# Editing an antibody Fv against LAMTOR5

The target is Ragulator complex protein LAMTOR5.

Target sequence: MIRPLTLVCMLCVRMKNPSIVGVLCTDSQGLNLGCRGTLSDEHAGVISVLAQQAAKLTSDPTDIPMVCLESDNGNIMIQKRDGITVAVHKMAS

Starting Fv: VH: QVQLQESGPGLVKPSETLSLTCTVSGGSDDDYYDSWIRQPPGKGLEWIGYIDDDEYTNYNPSLRSRVTISVDTSKNQFSLKLSSVTAADTAVYYCARNTLSDDDGDEAEVIWGQGTMVTVSS VL: DIQMTQSPSSLSASVGDRVTITCQASQDIIKYLNWYQQKPGKAPKLLIYDASTLYTGVPSRFSGSGSGTDFTFTISSLQPEDIATYYCQQAIKKPLTFGLGTKVDIK

Predicted structure:
């Protein structure tokens, strides 16, 4: 997990993992805070909505759900954290 | 320990290109991004832009048309070029490295160079 | 661009006083605000990140609080070595922007 000391949103989440092909960060209103690769500005609203709806599946605010979208083009993992929603597109290794 | 040192000409003529290099010693395994920040004499700080270890760049929109940040990994250096300078570009220029922590709640490192004064004057 | 409005622009206080500096963002920046200390002729030093988290090696008399758009930086007991200019900086959205600074002196 990357800590956002200086802006996960500016660099998008990056790990030393060549399988990561897209990243996107949004605010609580679905505004694009930064993106890279396969995820772009047009995905910000949908990703934000998915994270917000997933949070409704739990009443515990400390229980932070992760949405995983599995497809033939790998996985898109979406999680809301500290008021920011982070999406990572990872290809199958 | 990671250390950063700016180098380059302290005097640049108007309309020419300001060119600075930051040399990084004592690197680490972690992902990072490298920034240029400037401060006109007696004034506040202005972010110019950054380049990460994948060489992706982001620039301050107010400077974007004039700025290029690049890296030379074989020399552990990254560089700033600012074209078409005027007296308004006179400032102390800092380079900085932020190391991106990848997990566990440990704090990222933030390292600044000592700064170099660049004066734009005929 | 997110404007950072810092107040006051300068202050003077006695050794041992509690010093408070405020910073207001023009947009919601959640908790992504940094505080820097800059002494004359030196590069800025990070003191606090994420609004309230103390950077490694920073004395505990420094603290920060706030979220959203309104943030506060506090020195609980001012020391002579704290003479400096203090800057807030939002870290949520490019371009990164700084406050204009607060110069702190000893009277």
């Amino acid at each position: 997990m990357i800590r956002p000391l200086t802006l996960v949103c500016m660099l998008c989440v990056r790990m030393k993992n060549p399988s990561i092909v897209g990243v996107l960060c949004t605010d609580s209103q679905g505004l694009n805070l930064g993106c890279r690769g396969t995820l772009s500005d047009e995905h910000a609203g949908v990703i934000s909505v998915l994270a917000q709806q997933a949070a409704k599946l739990t009443s515990d605010p400390t229980d932070i759900p992760m949405v995983c979208l599995e497809s033939d083009n790998g996985n898109i993992m979406i999680q809301k954290r500290d008021g920011i929603t982070v999406a990572v597109h990872k290809m199958a290794s | 320990q990671v250390q950063l040192q700016e180098s380059g000409p302290g005097l640049v003529k108007p309309s020419e290109t300001l060119s600075l290099t930051c040399t990084v010693s004592g690197g680490s395994d972690d992902d990072y991004y490298d920034s240029w920040i400037r401060q006109p004499p007696g004034k506040g700080l202005e972010w110019i832009g950054y380049i990460d270890d994948d060489e992706y760049t982001n620039y301050n929109p107010s400077l974007r048309s004039r700025v290029t940040i690049s890296v030379d990994t074989s020399k552990n250096q990254f560089s700033l070029k600012l074209s078409s300078v005027t007296a308004a570009d006179t400032a102390v220029y800092y380079c900085a490295r932020n190391t991106l922590s990848d997990d566990d709640g440990d704090e990222a490192e933030v390292i600044w160079g000592q700064g170099t004064m660049v004066t734009v004057s005929s | 661009d997110i404007q950072m409005t810092q107040s006051p622009s300068s202050l003077s206080a006695s050794v041992g006083d509690r010093v408070t500096i405020t910073c207001q963002a023009s947009q919601d920046i959640i908790k992504y605000l940094n505080w820097y200390q800059q002494k004359p002729g030196k590069a800025p030093k990070l003191l606090i990140y994420d609004a309230s988290t103390l950077y490694t090696g920073v004395p505990s008399r420094f603290s920060g609080s706030g979220s959203g758009t309104d943030f506060t930086f506090t020195i609980s007991s001012l020391q002579p070595e704290d003479i400096a200019t203090y800057y807030c900086q939002q870290a949520i959205k490019k371009p990164l922007t700084f406050g204009l600074g607060t110069k702190v002196d000893i009277k």

All the structures here are generated by a model, and every effect on binding is predicted from them rather than measured.

## The heavy-chain acids

Candidate 1 is H:Asp52→Glu + H:Glu107→Pro, in CDR-H2 and CDR-H3. (H: and L: mark the heavy and light chains, target residues have no prefix, and each chain is numbered sequentially.) The starting Fv has no reliable placement on the target, so the old contacts are unknown. Introduced into this binder, the pair is a predicted improvement for binding and becomes the parent sequence, the one further edits build on.

H:Glu52 forms salt bridges with Arg14 and Arg36, while H:Pro107 makes no consistent contact. Glutamate's extra carbon may help it reach both arginines, and proline may stiffen its loop, but their contributions cannot be separated here.

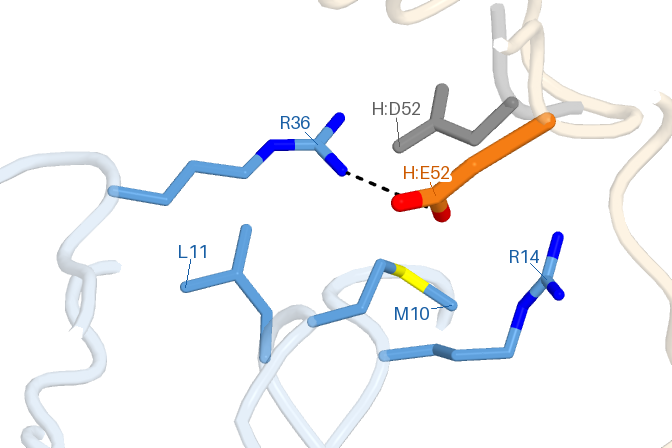
H:Asp52→Glu with Met10, Leu11, Arg14 and Arg36, showing the old side chain in gray, the new one in orange and target residues in blue. The close-ups each come from a single predicted structure, whose polar contacts are dashed; the text counts only contacts that most of the models share.

## The light-chain loops

Candidate 2 is H:Glu52→Asp + L:Ile30→Tyr + L:Tyr32→Ala. H:Glu52 bridges the two arginines. In CDR-L1, L:Ile30 rests against Gly83 and Ile84, while L:Tyr32 touches Val8 and Ile84 and hydrogen-bonds to the Asp82 backbone. Following these edits, the target is expected to be bound far worse than by the parent sequence.

No dependable complex emerges. The shorter acid, the bulkier residue at L:30 and the missing ring at L:32 could each contribute.

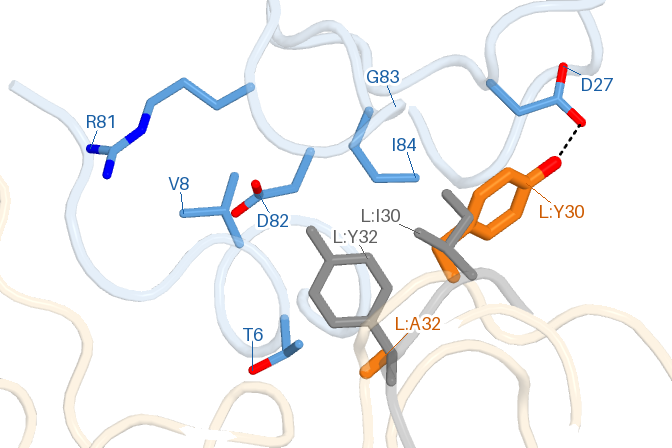
L:Ile30→Tyr + L:Tyr32→Ala, with target residues including Val8, Asp82, Gly83 and Ile84.

Candidate 3 is L:Lys93→Gly, at a CDR-L3 residue that only grazes Leu7 and Leu31. The binder with this edit is predicted to underperform the parent sequence by a wide margin.

Its position on the target becomes uncertain, which such faint contacts do not explain. One possibility is that glycine makes the loop too flexible to hold its neighbours in place.

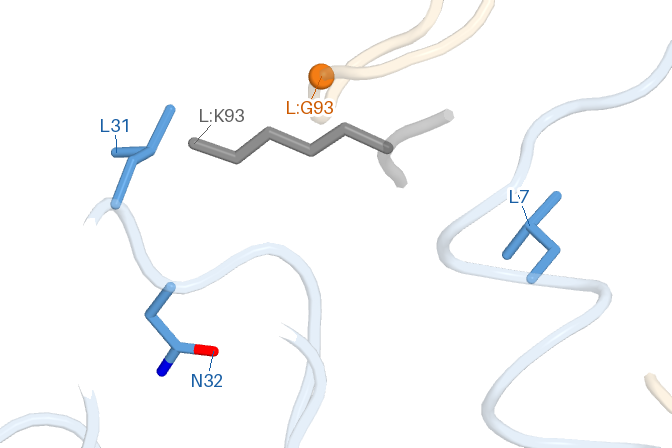
L:Lys93→Gly, with the target's Leu7, Leu31 and Asn32.

Candidate 4 is L:Tyr32→Trp, replacing the ring that contacts Val8, Ile84 and the Asp82 backbone. Introduced into this binder, the edit is a large setback for modelled binding.

The new contacts cannot be read with confidence. Tryptophan is larger and lacks tyrosine's hydroxyl, so in these surroundings it may fit poorly or forfeit the hydrogen bond.

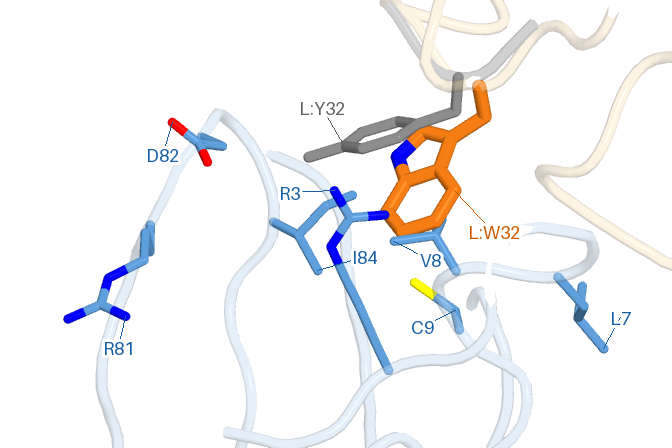
L:Tyr32→Trp laid onto the parent's pose, with target residues including Val8, Asp82 and Ile84.

## Around CDR-H3 and CDR-L3

Candidate 5 is H:Leu100→Val + L:Lys93→Ile. The CDR-H3 leucine lies against Ile2 and Pro4, and the lysine brushes Leu7 and Leu31. Following these edits, the target is predicted to be bound about as well as by the parent sequence, which stays unchanged.

The Fv shifts. L:Ile93 meets Leu33 and H:Glu52 reaches Cys12, but H:Val100 has no lasting contact, L:Lys94 and L:Leu96 leave Leu7, and L:Ala91 loses its backbone hydrogen bond with Val8. Gains and losses appear to cancel. Lysine itself seems dispensable at L:93, which suggests that the earlier trouble lies with glycine.

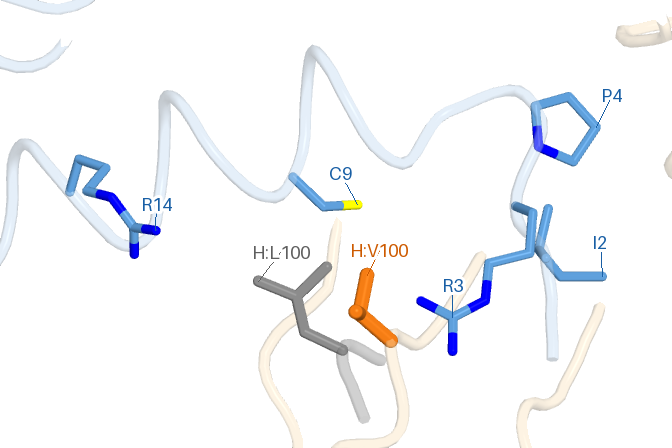
H:Leu100→Val, with target residues including Ile2, Arg3 and Pro4.

Candidate 6 is H:Asp53→Asn + L:Ile92→Asn. The CDR-H2 aspartate pairs with Arg14 and Lys16, and the CDR-L3 isoleucine sits against Leu33 and Ile84. The binder with both asparagines falls far short of the parent sequence in predicted binding.

No clear binding mode remains. One edit removes a charge facing two basic residues, and the other puts a polar amide on a hydrophobic patch, so either could be costly.

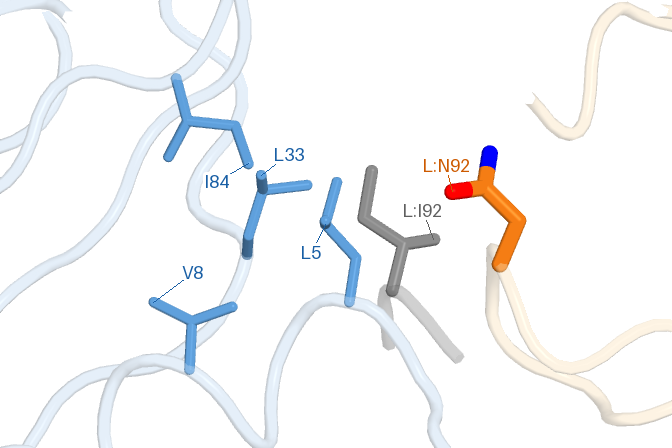
L:Ile92→Asn, with the target's Leu5, Val8, Leu33 and Ile84.

Candidate 7 is H:Tyr32→Val + H:Leu100→Asp + L:Tyr32→Gly. H:Tyr32, in CDR-H1, hydrogen-bonds to Arg14 through its backbone. H:Leu100 covers Ile2 and Pro4, and L:Tyr32 contacts Val8, Asp82 and Ile84. Introduced together, these edits are a major setback for computed binding.

The model cannot place this Fv reliably. Removing two rings while putting a charge against nonpolar residues probably sacrifices too much packing.

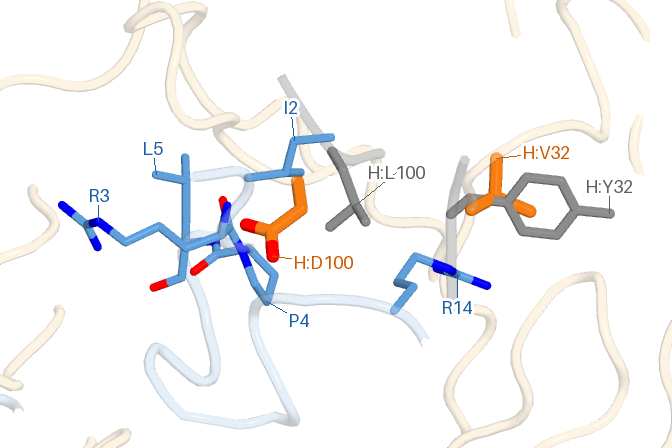
H:Leu100→Asp + H:Tyr32→Val laid onto the parent's pose, with target residues including Ile2, Pro4 and Arg14.

## CDR-H1 and the polar contacts

Candidate 8 is H:Asp31→Gly + H:Asn98→Ser + L:Asn34→Phe. H:Asp31 lies against Arg14 and Lys16, forming a salt bridge with the lysine. H:Asn98, in CDR-H3, touches and hydrogen-bonds to Thr6, and L:Asn34, in CDR-L1, bonds to the Leu5 backbone. Following these edits, the target is expected to be bound much more weakly than by the parent sequence.

The complex is too uncertain to inspect. Glycine cannot keep the salt bridge, serine may be too short for its partner, and phenylalanine's side chain cannot replace the hydrogen bond, so several polar links may fail together.

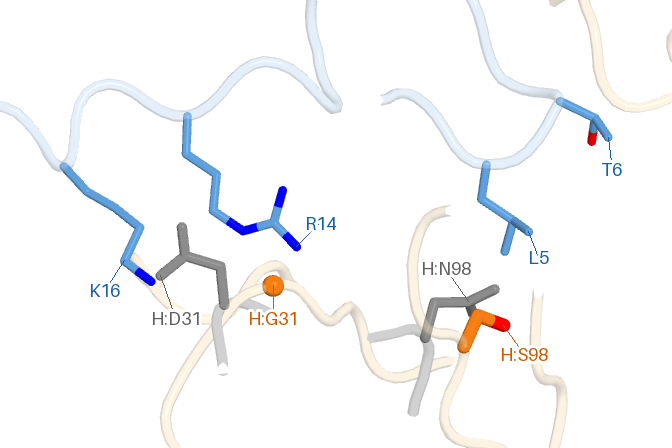
H:Asp31→Gly + H:Asn98→Ser, with the target's Leu5, Thr6, Arg14 and Lys16.

Candidate 9 is H:Tyr33→Asp. This CDR-H1 tyrosine presses against Pro4 and Met10 and hydrogen-bonds to Thr6. The binder with aspartate here is predicted to underperform the parent sequence.

It has no well-defined pose. A short, charged side chain is probably a poor substitute for a ring beside two nonpolar residues.

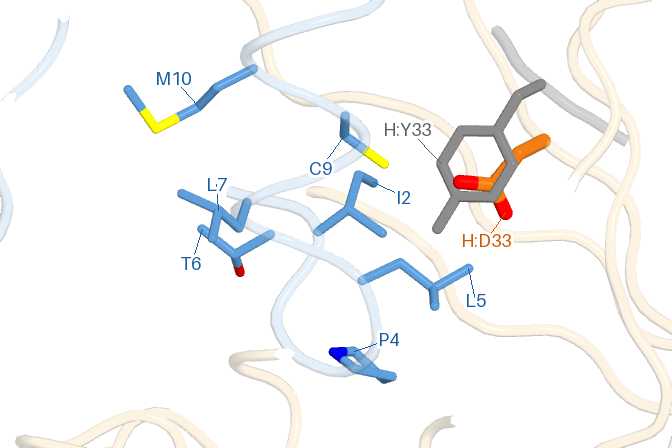
H:Tyr33→Asp, with target residues including Pro4, Thr6 and Met10.

Candidate 10 is H:Tyr33→Trp + H:Glu52→Asn + L:Asp50→Ser. It changes that same tyrosine, the glutamate bridging Arg14 and Arg36, and a CDR-L2 aspartate paired with Arg3. Introduced into this binder, the combination is a severe predicted setback for binding.

There are no trustworthy new contacts. Neutralizing two acids that face arginines is a plausible cause, although the larger ring may also interfere.

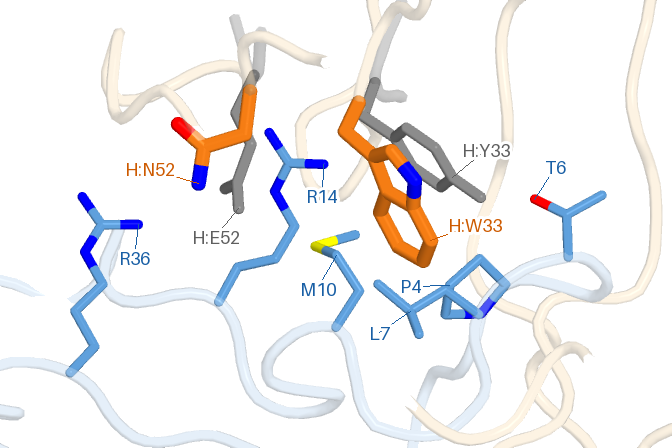
H:Tyr33→Trp + H:Glu52→Asn laid onto the parent's pose, with target residues including Pro4, Met10, Arg14 and Arg36.

Candidate 11 is H:Glu52→Asp + L:Tyr32→Ser, altering the partner of Arg14 and Arg36 and the ring beside Val8, Asp82 and Ile84. Following this pair, the target is predicted to be bound far worse than by the parent sequence.

The Fv finds no convincing position. As in candidate 2, a shorter acid comes with a lost ring, so reduced reach and reduced packing both remain possible explanations.

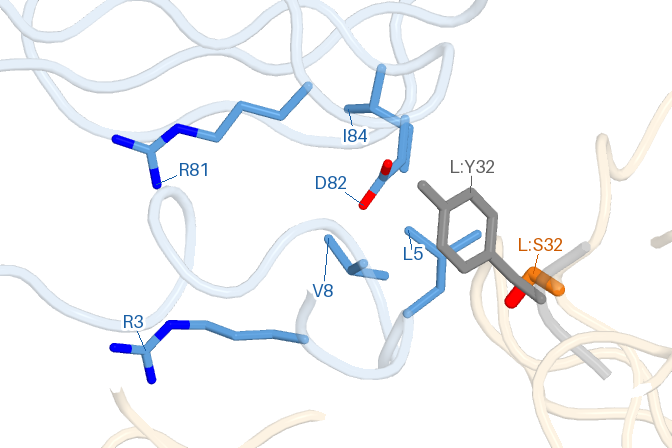
L:Tyr32→Ser, with target residues including Val8, Asp82 and Ile84.

## Aromatic side chains in both chains

Candidate 12 is H:Tyr32→His + H:Asp54→Phe + H:Ser101→Phe. The H:Tyr32 backbone bonds to Arg14, H:Asp54 in CDR-H2 pairs with Arg36, and H:Ser101 in CDR-H3 skims Ile2 and Arg3. The binder with these edits is computed to underperform the parent sequence badly.

Its placement is unresolved. Phenylalanine at H:54 cannot form the salt bridge, and the ring at H:101 may crowd the target.

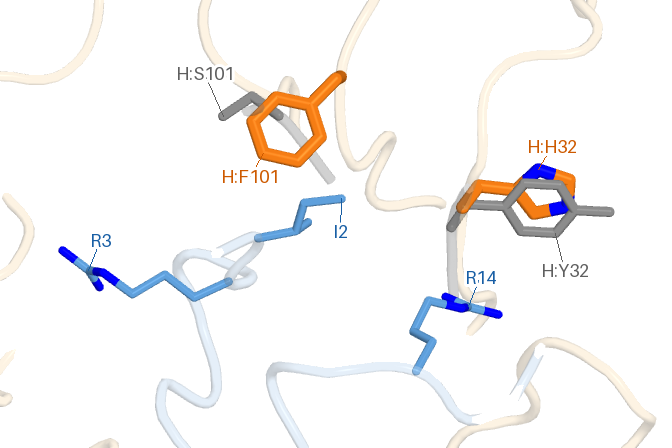
H:Ser101→Phe + H:Tyr32→His laid onto the parent's pose, with the target's Ile2, Arg3 and Arg14.

Candidate 13 is L:Tyr32→Trp + L:Asp50→Trp + L:Lys94→Leu, one edit in each light-chain loop. The tyrosine contacts Val8, Asp82 and Ile84, the aspartate pairs with Arg3, and the lysine leans on Leu7. Introduced into this binder, the trio is a large improvement for predicted binding and becomes the parent sequence.

The pose shifts, with L:Trp32 against Pro4, Thr6 and Leu7, L:Trp50 against Arg3, and L:Leu94 against Val8. H:Tyr33 gains Cys9, and H:Tyr50 trades Met10 for Val8 and Cys12. The salt bridge from H:Asp31 to Lys16 disappears, as does the contact between L:Ile30 and Ile84.

The added hydrophobic surface probably supports a different fit along the target's N-terminal stretch. Since L:Tyr32→Trp alone is strongly disfavoured in candidate 4, its effect appears to depend on the accompanying edits, and the credit belongs to the set.

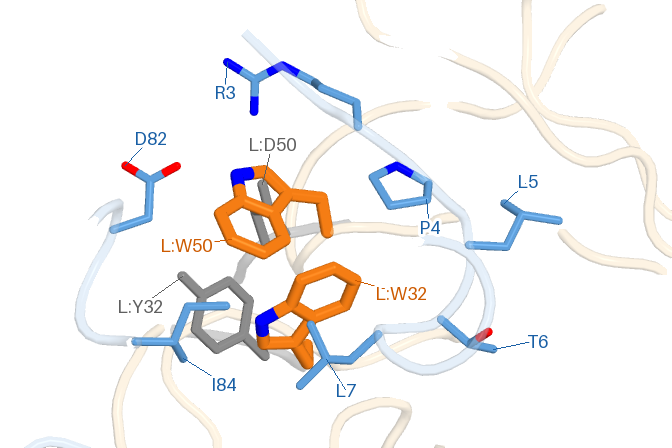
L:Tyr32→Trp + L:Asp50→Trp, with target residues including Arg3, Pro4, Thr6 and Leu7.

Candidate 14 is H:Tyr33→Met. In the current pose, the tyrosine hydrogen-bonds to Thr6 and touches Cys9. Following this edit, the target is expected to be bound better than by the parent sequence, and the methionine is carried forward.

H:Met33 settles against Cys9 and Cys12, both helical residues. H:Asp54 gains a salt bridge with Lys16 and H:Asn98 meets Leu5, while H:Leu100 leaves Lys16, and H:Ala108 and L:Tyr49 leave Leu5. A flexible, nonpolar chain may suit the two cysteines well enough to outweigh the lost hydrogen bond. That reading also fits aspartate's poor showing here in the earlier pose.

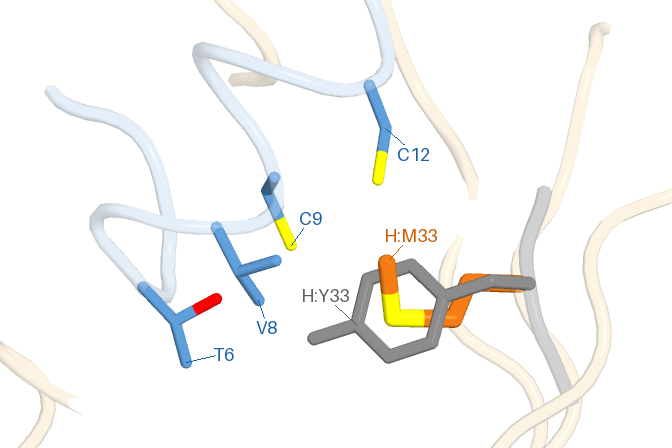
H:Tyr33→Met, with the target's Thr6, Val8, Cys9 and Cys12.

Candidate 15 is H:Tyr56→Arg + L:Ala91→Ser. The CDR-H2 tyrosine lies against Arg36. The CDR-L3 alanine touches Thr6 and shares a backbone-to-backbone hydrogen bond with Leu7. The binder with this pair is predicted to underperform the parent sequence greatly, so neither edit is kept.

L:Ser91 retains both contacts and adds a hydrogen bond to the Leu5 backbone. H:Arg56, however, brings a positive charge close to Arg36, and H:Tyr50 loses Cys12. Repulsion is the likelier explanation, though neither edit is tested alone.

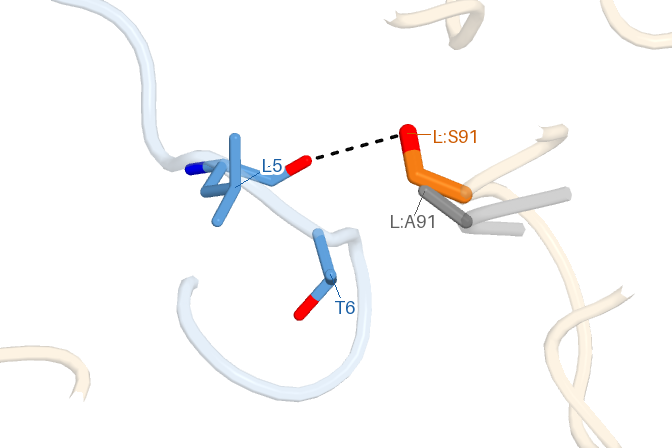
L:Ala91→Ser, with the target's Leu5 and Thr6.

## The whole interface

The best design is candidate 14, which has a confidently modelled interface and far better predicted binding than the start. It carries H:Tyr33→Met + H:Asp52→Glu + H:Glu107→Pro + L:Tyr32→Trp + L:Asp50→Trp + L:Lys94→Leu.

Final Fv: VH: QVQLQESGPGLVKPSETLSLTCTVSGGSDDDYMDSWIRQPPGKGLEWIGYIEDDEYTNYNPSLRSRVTISVDTSKNQFSLKLSSVTAADTAVYYCARNTLSDDDGDPAEVIWGQGTMVTVSS VL: DIQMTQSPSSLSASVGDRVTITCQASQDIIKWLNWYQQKPGKAPKLLIYWASTLYTGVPSRFSGSGSGTDFTFTISSLQPEDIATYYCQQAIKLPLTFGLGTKVDIK

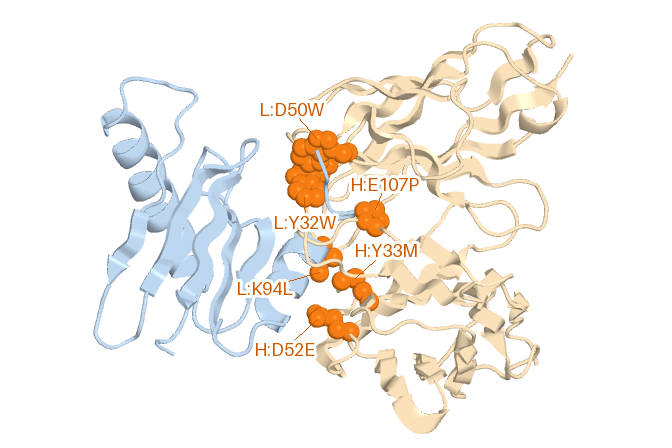
The final complex, with the target in pale blue, the binder in pale orange and side chains that differ from the start as orange spheres.

Against Lys16 and Arg36, the predictions favour an acidic CDR-H2. H:Glu52 and H:Asp54 pair with both, H:Asp53 adds a bridge to Lys16, and H:Tyr56 offers Arg36 an uncharged ring. Against the helical Val8, Cys9, Cys12 and Val13, they favour hydrophobic packing, shared among H:Met33, H:Tyr50, H:Leu100 and L:Leu94.

Along Arg3 to Leu7, they favour tryptophans at L:32 and L:50, introduced together with the leucine at L:94. L:Asn34 and L:Ala91 hydrogen-bond to the backbone of this stretch, while L:Ile92 supplies a nonpolar partner for Leu33.

The predictions disfavour aspartate at H:33, glycine at L:93 and tryptophan at L:32 without its companion edits. With less certainty, because these edits come in groups, they also argue against a positive charge beside Arg36, shortened or neutralized CDR-H2 acids, small residues at L:32, and polar replacements at H:100 or L:92.